Researcher: Which surface of the target, a DUF484 family protein, does this minibinder cover?

Target: MTTIDPSAEDIARYLQEHPSFFDEHAAIFSNLHIPNPHGGRAISLAERQILTLRERNRSLEWRLNELVRNAGDNEKISQQITLWSERLLRETDTTRLPGEIALGLAEQFNLDHTGLRLWNLAGLPRTGEHAYGADVSDDVRTFADSLKTPYCGNDTGFEAVRWLDSTPKSLALIALRLAPELPSIGLLVLGSDDAARFTPEMGTAFLETIGRLASAALGRLATA

Starting binder: SNMTIPEIIEATEEVIEELEEMLREMRADGYAPSNPDFASVAHNLKRAKEALAVFNRIYDFLYG

In silico complex, binder last:
């Protein structure tokens, strides 16, 4: 044995006594492989850090992609509302307007069921098979007056479900008002055979917009 | 499932905060902006900020 090799203890002592060694030789330590006491292949501190960083970055990228997709779905709904509202603006016959609201929504949004009843509108037709004022109880009007934001969920025995051709698995109820401080002028029912279409957890911003646009259009029926 | 625009905005702001923290950590560790891993994080931050600007415009349309 003619070489003078430092022992592991000598190396450890040197490193403890010379903490600047790590700063002065950082590139060397980036390439060192440190044994893994928990088993598995040894990896460098730099390798361990970069793998963790890449996993974190990829997770955040995935979250962002999901958020962009959700916003894209929102943009599509907004475009459908615009197309529907253009139909309402083009309808010059105010007696046809309630039908355009309800049937136009059903067509534009692929709804299985729509129902609409109106009240307190002097221009509302009172006769014929298009009697949107028919079958409106005091209880329904009181319910609509109390409904400040759209309902989304299951049918729990709502009287307005009678306006539909069959009971939906999920529904939305939207009170209509000519102005936020005024009593209701109607109730709009959107129904789906898909239980997941209208859920209590969903945001109501688009339903509120639909209600405001329908109510604005119905202003043309406020006077005879 | 439908996330609301306020929920999307809040979640995007959280992503931005985490990406900004990651870049601060990388700068402190001596990563140059030309480093591919730094560039990848910076790219995602740019994407997230651009997306947030779009989401805020949607919010203003719906709630403004």
């Amino acid at each position: 044995m003619t070489t003078i090799d430092p022992s592991a203890e000598d190396i450890a002592r040197y490193l403890q006594e010379h903490p600047s060694f790590f700063d002065e030789h950082a590139a060397i330590f980036s390439n060192l492989h440190i044994p893994n006491p928990h088993g598995g292949r040894a990896i460098s501190l730099a390798e361990r850090q970069i793998l963790t960083l890449r996993e974190r970055n990829r997770s955040l990228e995935w979250r962002l992609n999901e958020l962009v997709r959700n916003a894209g779905d929102n943009e599509k709904i907004s475009q459908q509302i615009t197309l529907w509202s253009e139909r309402l603006l083009r309808e010059t016959d105010t007696t046809r307007l309630p039908g355009e609201i309800a049937l136009g929504l059903a067509e534009q949004f692929n709804l299985d069921h729509t129902g609409l009843r109106l009240w307190n509108l002097a221009g509302l037709p009172r006769t014929g098979e298009h009697a949107y004022g028919a079958d409106v109880s005091d209880d329904v009007r009181t319910f609509a007056d109390s409904l400040k934001t759209p309902y989304c969920g299951n049918d729990t025995g709502f009287e307005a479900v009678r306006w539909l051709d069959s009971t939906p698995k999920s529904l939305a109820l939207i009170a209509l008002r000519l102005a936020p401080e005024l009593p209701s002028i109607g109730l709009l029912v959107l129904g789906s055979d898909d239980a997941a279409r209208f859920t209590p957890e969903m945001g109501t911003a688009f339903l509120e917009t639909i209600g405001r646009l329908a109510s604005a259009a119905l202003g043309r029926l406020a006077t005879a | 499932s439908n996330m609301t625009i306020p929920e999307i905005i809040e979640a995007t702001e959280e992503v931005i905060e985490e990406l900004e923290e990651m870049l601060r950590e990388m700068r402190a560790d001596g990563y140059a902006p030309s480093n591919p891993d730094f560039a990848s994080v910076a790219h995602n931050l740019k994407r997230a900020k651009e997306a947030l600007a779009v989401f805020n415009r949607i919010y203003d349309f719906l709630y403004g």

Modeller: Its two helices lie along a helical stretch from target I50 to N74, where leucines run between charged and polar side chains, and reach target A205 and F206. All structures and effects here are computed predictions for the interface, not measurements.

Researcher: I'm thinking about N44L in the binder's second helix. Worth it?

Modeller: Not for binding; no change is expected. Leucine gives up a hydrogen bond to target N57, stays against E61 and adds packing with L60, plausibly an even trade. The starting binder remains the current lead.

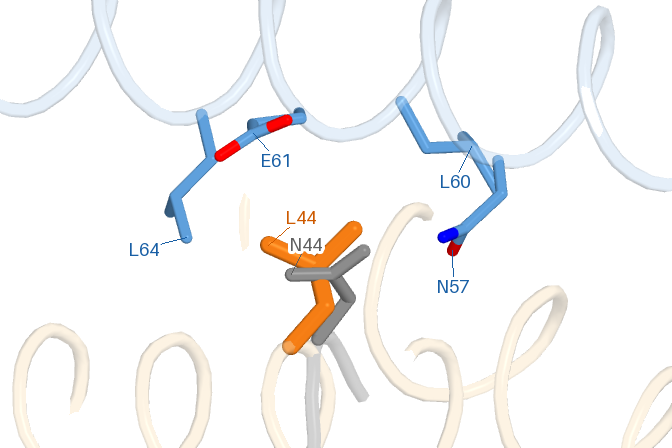
N44L beside target N57, L60 and E61, with the old side chain gray, the new one orange and target residues blue. Dashes in these pictures mark polar contacts in a single prediction; the discussion ignores those that don't recur across predictions.

Researcher: Would swapping the current lead for the N35D/I58V mutant improve it?

Modeller: No, it's predicted to be a lateral change. Binder loop position 35 has no stable contact either way, and shortening 58 in the second helix removes only a glancing touch on target E75. Neither mutation is kept.

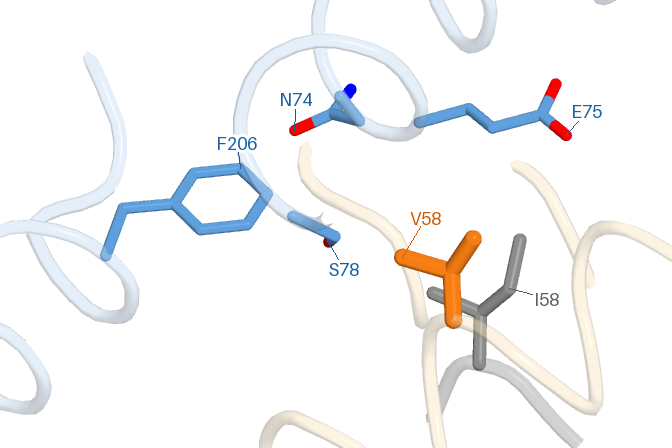
I58V near target N74, E75 and F206.

Researcher: Is E25Q/R47V, one mutation in each helix, harmful or helpful?

Modeller: Neither; it's modelled as roughly neutral, so the lead stands. Q25 loses the salt bridge to target R56, though binder E18 forms one, perhaps compensating. V47 still rests on target L64 but cannot hydrogen-bond to N65.

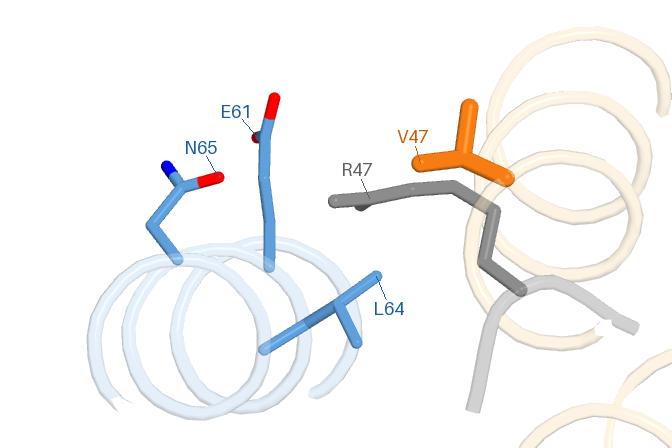
R47V near target E61, L64 and N65.

Researcher: Is A11G/N44L worth making?

Modeller: Not for binding, which is expected to stay level. L44 repeats its earlier trade, while glycine in the first helix only grazes target L67, where alanine packs. That methyl group seems dispensable here. The lead is unchanged.

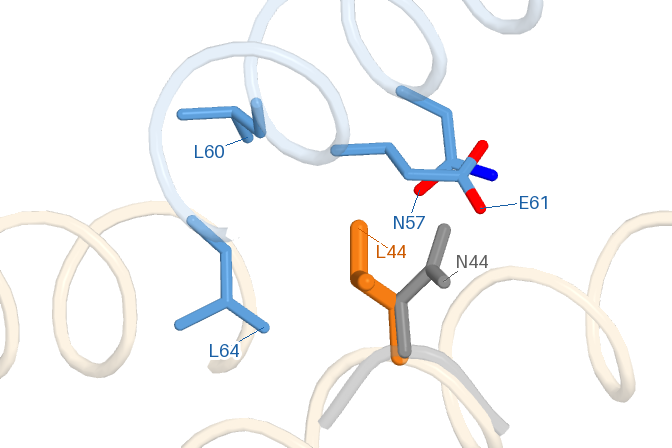
N44L among target N57, L60, E61 and L64.

Researcher: Would R47A/F55Y, both in the second helix, improve on the current lead?

Modeller: Yes, an improvement is predicted, and this mutant becomes the lead. Binder F55 lies against target V68 and A71; tyrosine lies against N70 and A71 and hydrogen-bonds to the backbone of L67 and A71. Its hydroxyl lets a ring serve as a polar anchor too. A47 loses the bond to target N65 and most contact with L64, while binder A51 and V54 gain packing. The tyrosine is an appealing explanation, but the mutations come together.

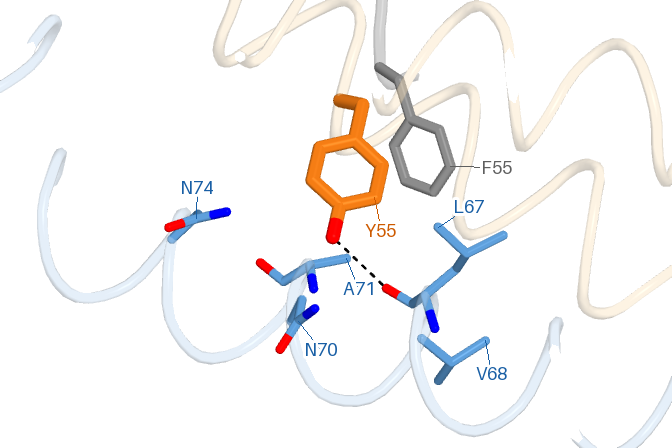
F55Y beside target L67, V68, N70 and A71.

Researcher: Does E18Y/A48M harm or help the complex?

Modeller: It's predicted to be very harmful, and is dropped. In the lead, E18 on the first helix pairs with target R56 and touches L60, while A48 on the second sits against L64. The larger side chains may not fit, but the mutant cannot be placed reliably, so there are no new contacts to interpret.

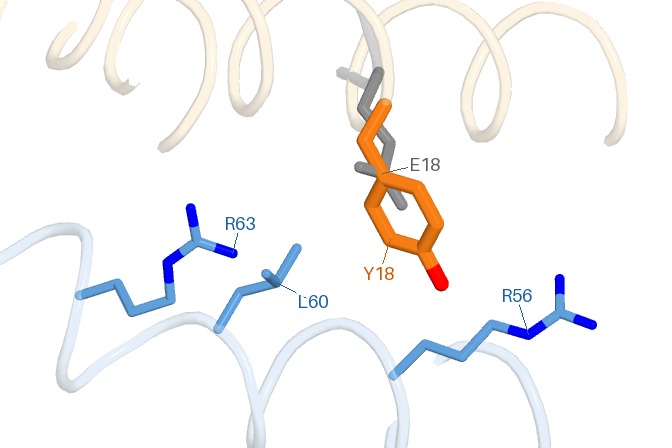
E18Y with target R56, L60 and R63.

Researcher: What about A47R/I58V? Worth it?

Modeller: Probably, yes. A gain in binding is predicted, and both mutations carry forward. Restored R47 regains target L64 and the hydrogen bond to N65. V58 meets target N74, E75 and F206, just as isoleucine does in the lead, and binder Y55 adds packing against L67. Either mutation, or their combination, could be responsible.

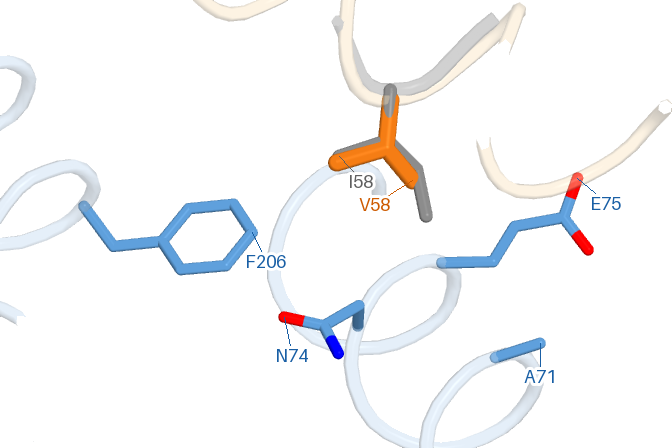
I58V among target A71, N74, E75 and F206.

Researcher: Would switching to A11G/D37L be an improvement?

Modeller: No, a large setback is predicted, so the lead stays. Binder D37, early in the second helix, touches target I50 and forms a salt bridge with R54. Leucine lies against L53 and R54 but cannot pair with the charge, and binder Y31 also loses I50. Position 11 makes only faint contact either way. Since A11G is tolerated in the earlier mutant, I suspect the lost salt bridge, though D37L isn't isolated.

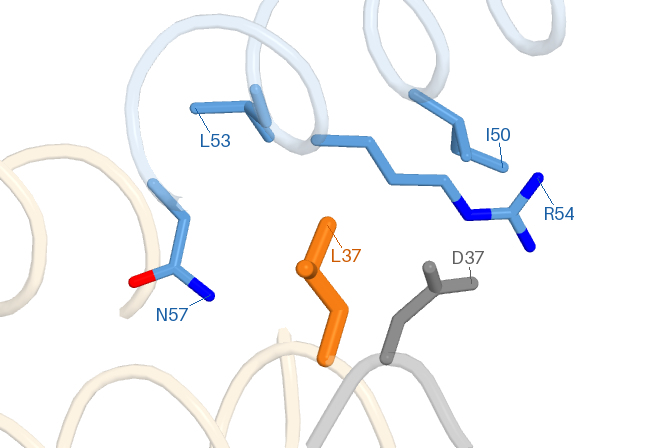
D37L beside target I50, L53 and R54.

Researcher: Is Y55W harmful or helpful?

Modeller: Roughly neutral in the prediction, and tyrosine stays. Tryptophan keeps the hydrogen bond to target L67's backbone, loses that to A71, and reaches N74. Both rings carry a hydrogen-bond donor, which may explain their similar showing.

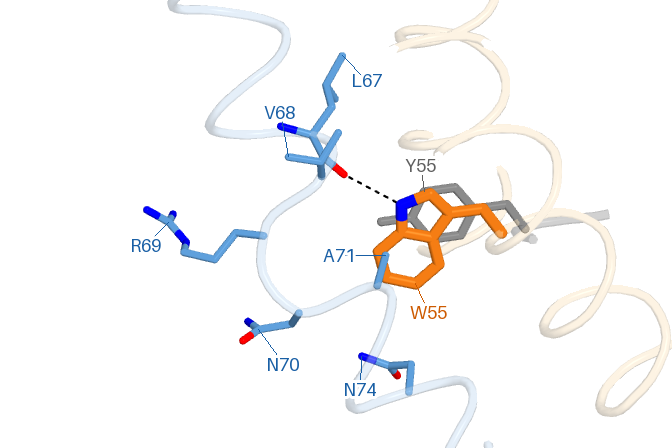
Y55W near target L67, N70, A71 and N74.

Researcher: I'm considering E14I/R47E. Is it worthwhile?

Modeller: Not for binding; no change is expected, and neither is adopted. Position 14 in the first helix only brushes target R63 with either residue. E47 loses the bond to target N65 and most contact with L64. Tolerating this charge reversal suggests that binder R47 isn't essential.

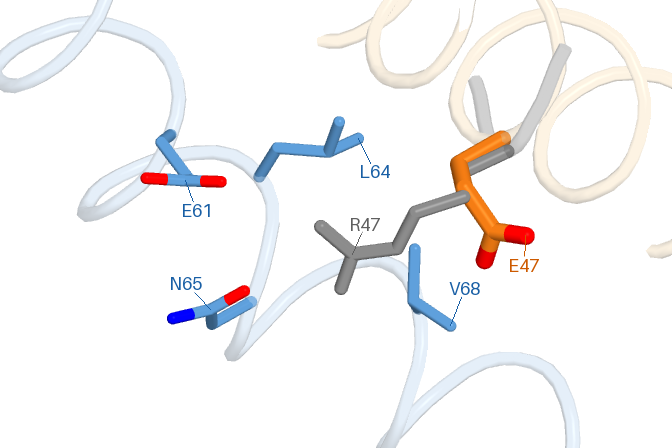
R47E near target L64, N65 and V68.

Researcher: Would the V54R mutant make a better lead?

Modeller: No, it's a large predicted setback. Valine in the second helix nestles against target A71 and E75. Arginine forms a salt bridge with E75 but loses that packing, and binder A51 comes off target V68. A compact fit apparently matters more here than pairing charges, and V54 stays.

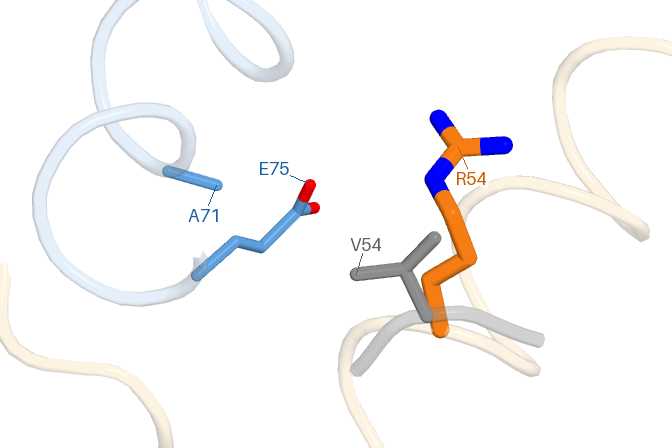
V54R beside target A71 and E75.

Researcher: Is N44Y/F61Y, both on the second helix, good or bad for the complex?

Modeller: Very bad, by the prediction, so it's set aside. Y44 exchanges the hydrogen bond to target N57 for one to E61. Y61 keeps target S78 and I81 and bonds to T82, but loses phenylalanine's contacts with F206 and T209. Binder Y31 and D37 also leave target I50. The new bonds may not repay the disturbed packing, but I can't separate the mutations.

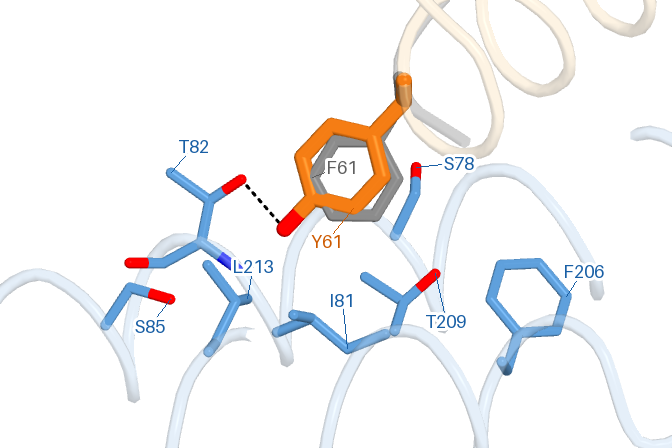
F61Y among target S78, I81, T82, F206 and T209.

Researcher: Is I8D, in the first helix, worth a try?

Modeller: Probably, yes. Binding is predicted to improve, making this the current lead. Isoleucine only skims target L67, whereas aspartate packs against it. Binder A11 also settles onto L67 and I5 onto target N74, although E18 loses its salt bridge to R56. Aspartate is an unusual partner for leucine and gains no charge pairing, so perhaps its smaller size lets the helix seat better.

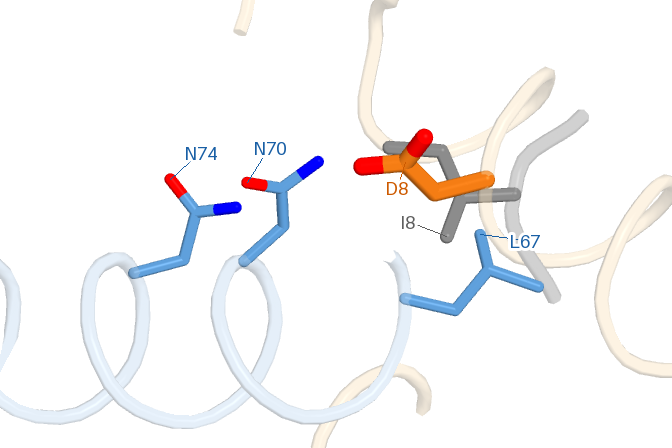
I8D near target L67, N70 and N74.

Researcher: Would replacing that lead with E21P/R47K improve things?

Modeller: No, the predicted move is sideways, and the lead holds. K47 preserves arginine's contacts with target L64 and N65. Binder positions 21 and 25 lose their salt bridges to target R56, but E18 regains one, possibly offsetting that. Proline can strain a helix, yet no net cost shows here.

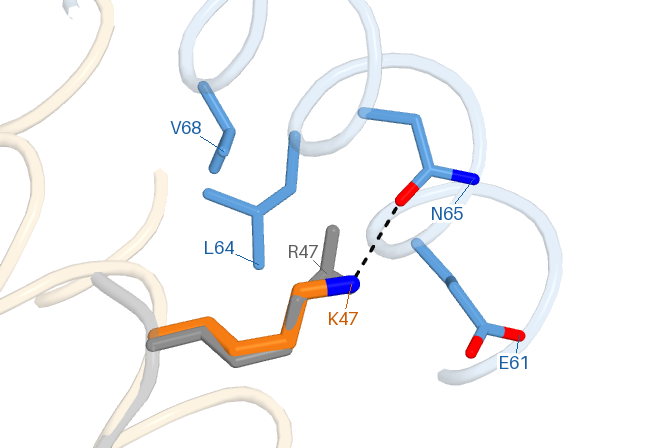
R47K beside target L64 and N65.

Researcher: Is Y31V/L62F harmful or helpful?

Modeller: Harmful, as modelled, so neither is kept. Valine in the binder's loop loses tyrosine's contact with target I50. F62, near the end of the second helix, retains target A205 and F206 and adds S78, I81 and T209, but binder V58 and F61 lose F206. The lost loop contact or displaced neighbours could each account for it.

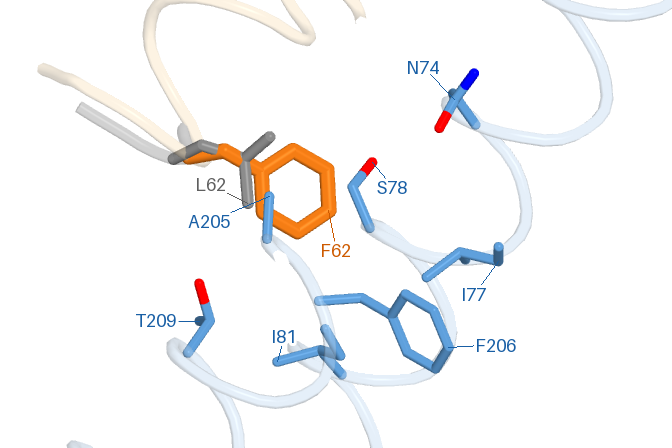
L62F among target S78, I81, A205, F206 and T209.

Researcher: Which design comes out best overall?

Modeller: The one carrying I8D/F55Y/I58V, with a confidently modelled interface and predicted binding far better than the start.

Final binder: SNMTIPEDIEATEEVIEELEEMLREMRADGYAPSNPDFASVAHNLKRAKEALAVYNRVYDFLYG

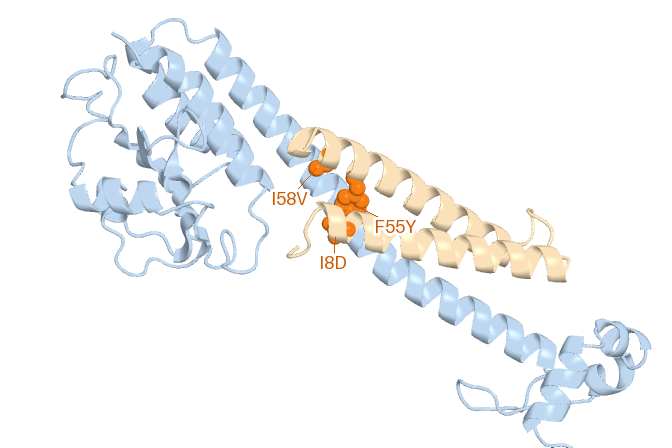
The final complex, with the target pale blue, the binder pale orange and the side chains of I8D/F55Y/I58V as orange spheres.

Researcher: So what does this target want from a binder?

Modeller: The predictions favor close packing along its helical face, with polar anchors. At one end, binder Y31 covers target I50, acidic D37 pairs with R54, and some acid among binder positions 18, 21 and 25 meets R56. In the middle, binder L19, M22, M26 and A48 cover target leucines. Further on, they favor aspartate at binder 8, compact nonpolar residues at 54 and 58, and a ring at 55 that can hydrogen-bond to the target backbone, with binder F61 and L62 against target F206.

Binder 47 accepts varied side chains, and 44 takes asparagine or leucine. The predictions argue against arginine at 54 and, less certainly because the mutations come in pairs, against removing the charge at 37, shrinking 31, or adding bulk through E18Y/A48M, N44Y/F61Y or L62F. A new contact appears to be a poor bargain when it costs the packing around it.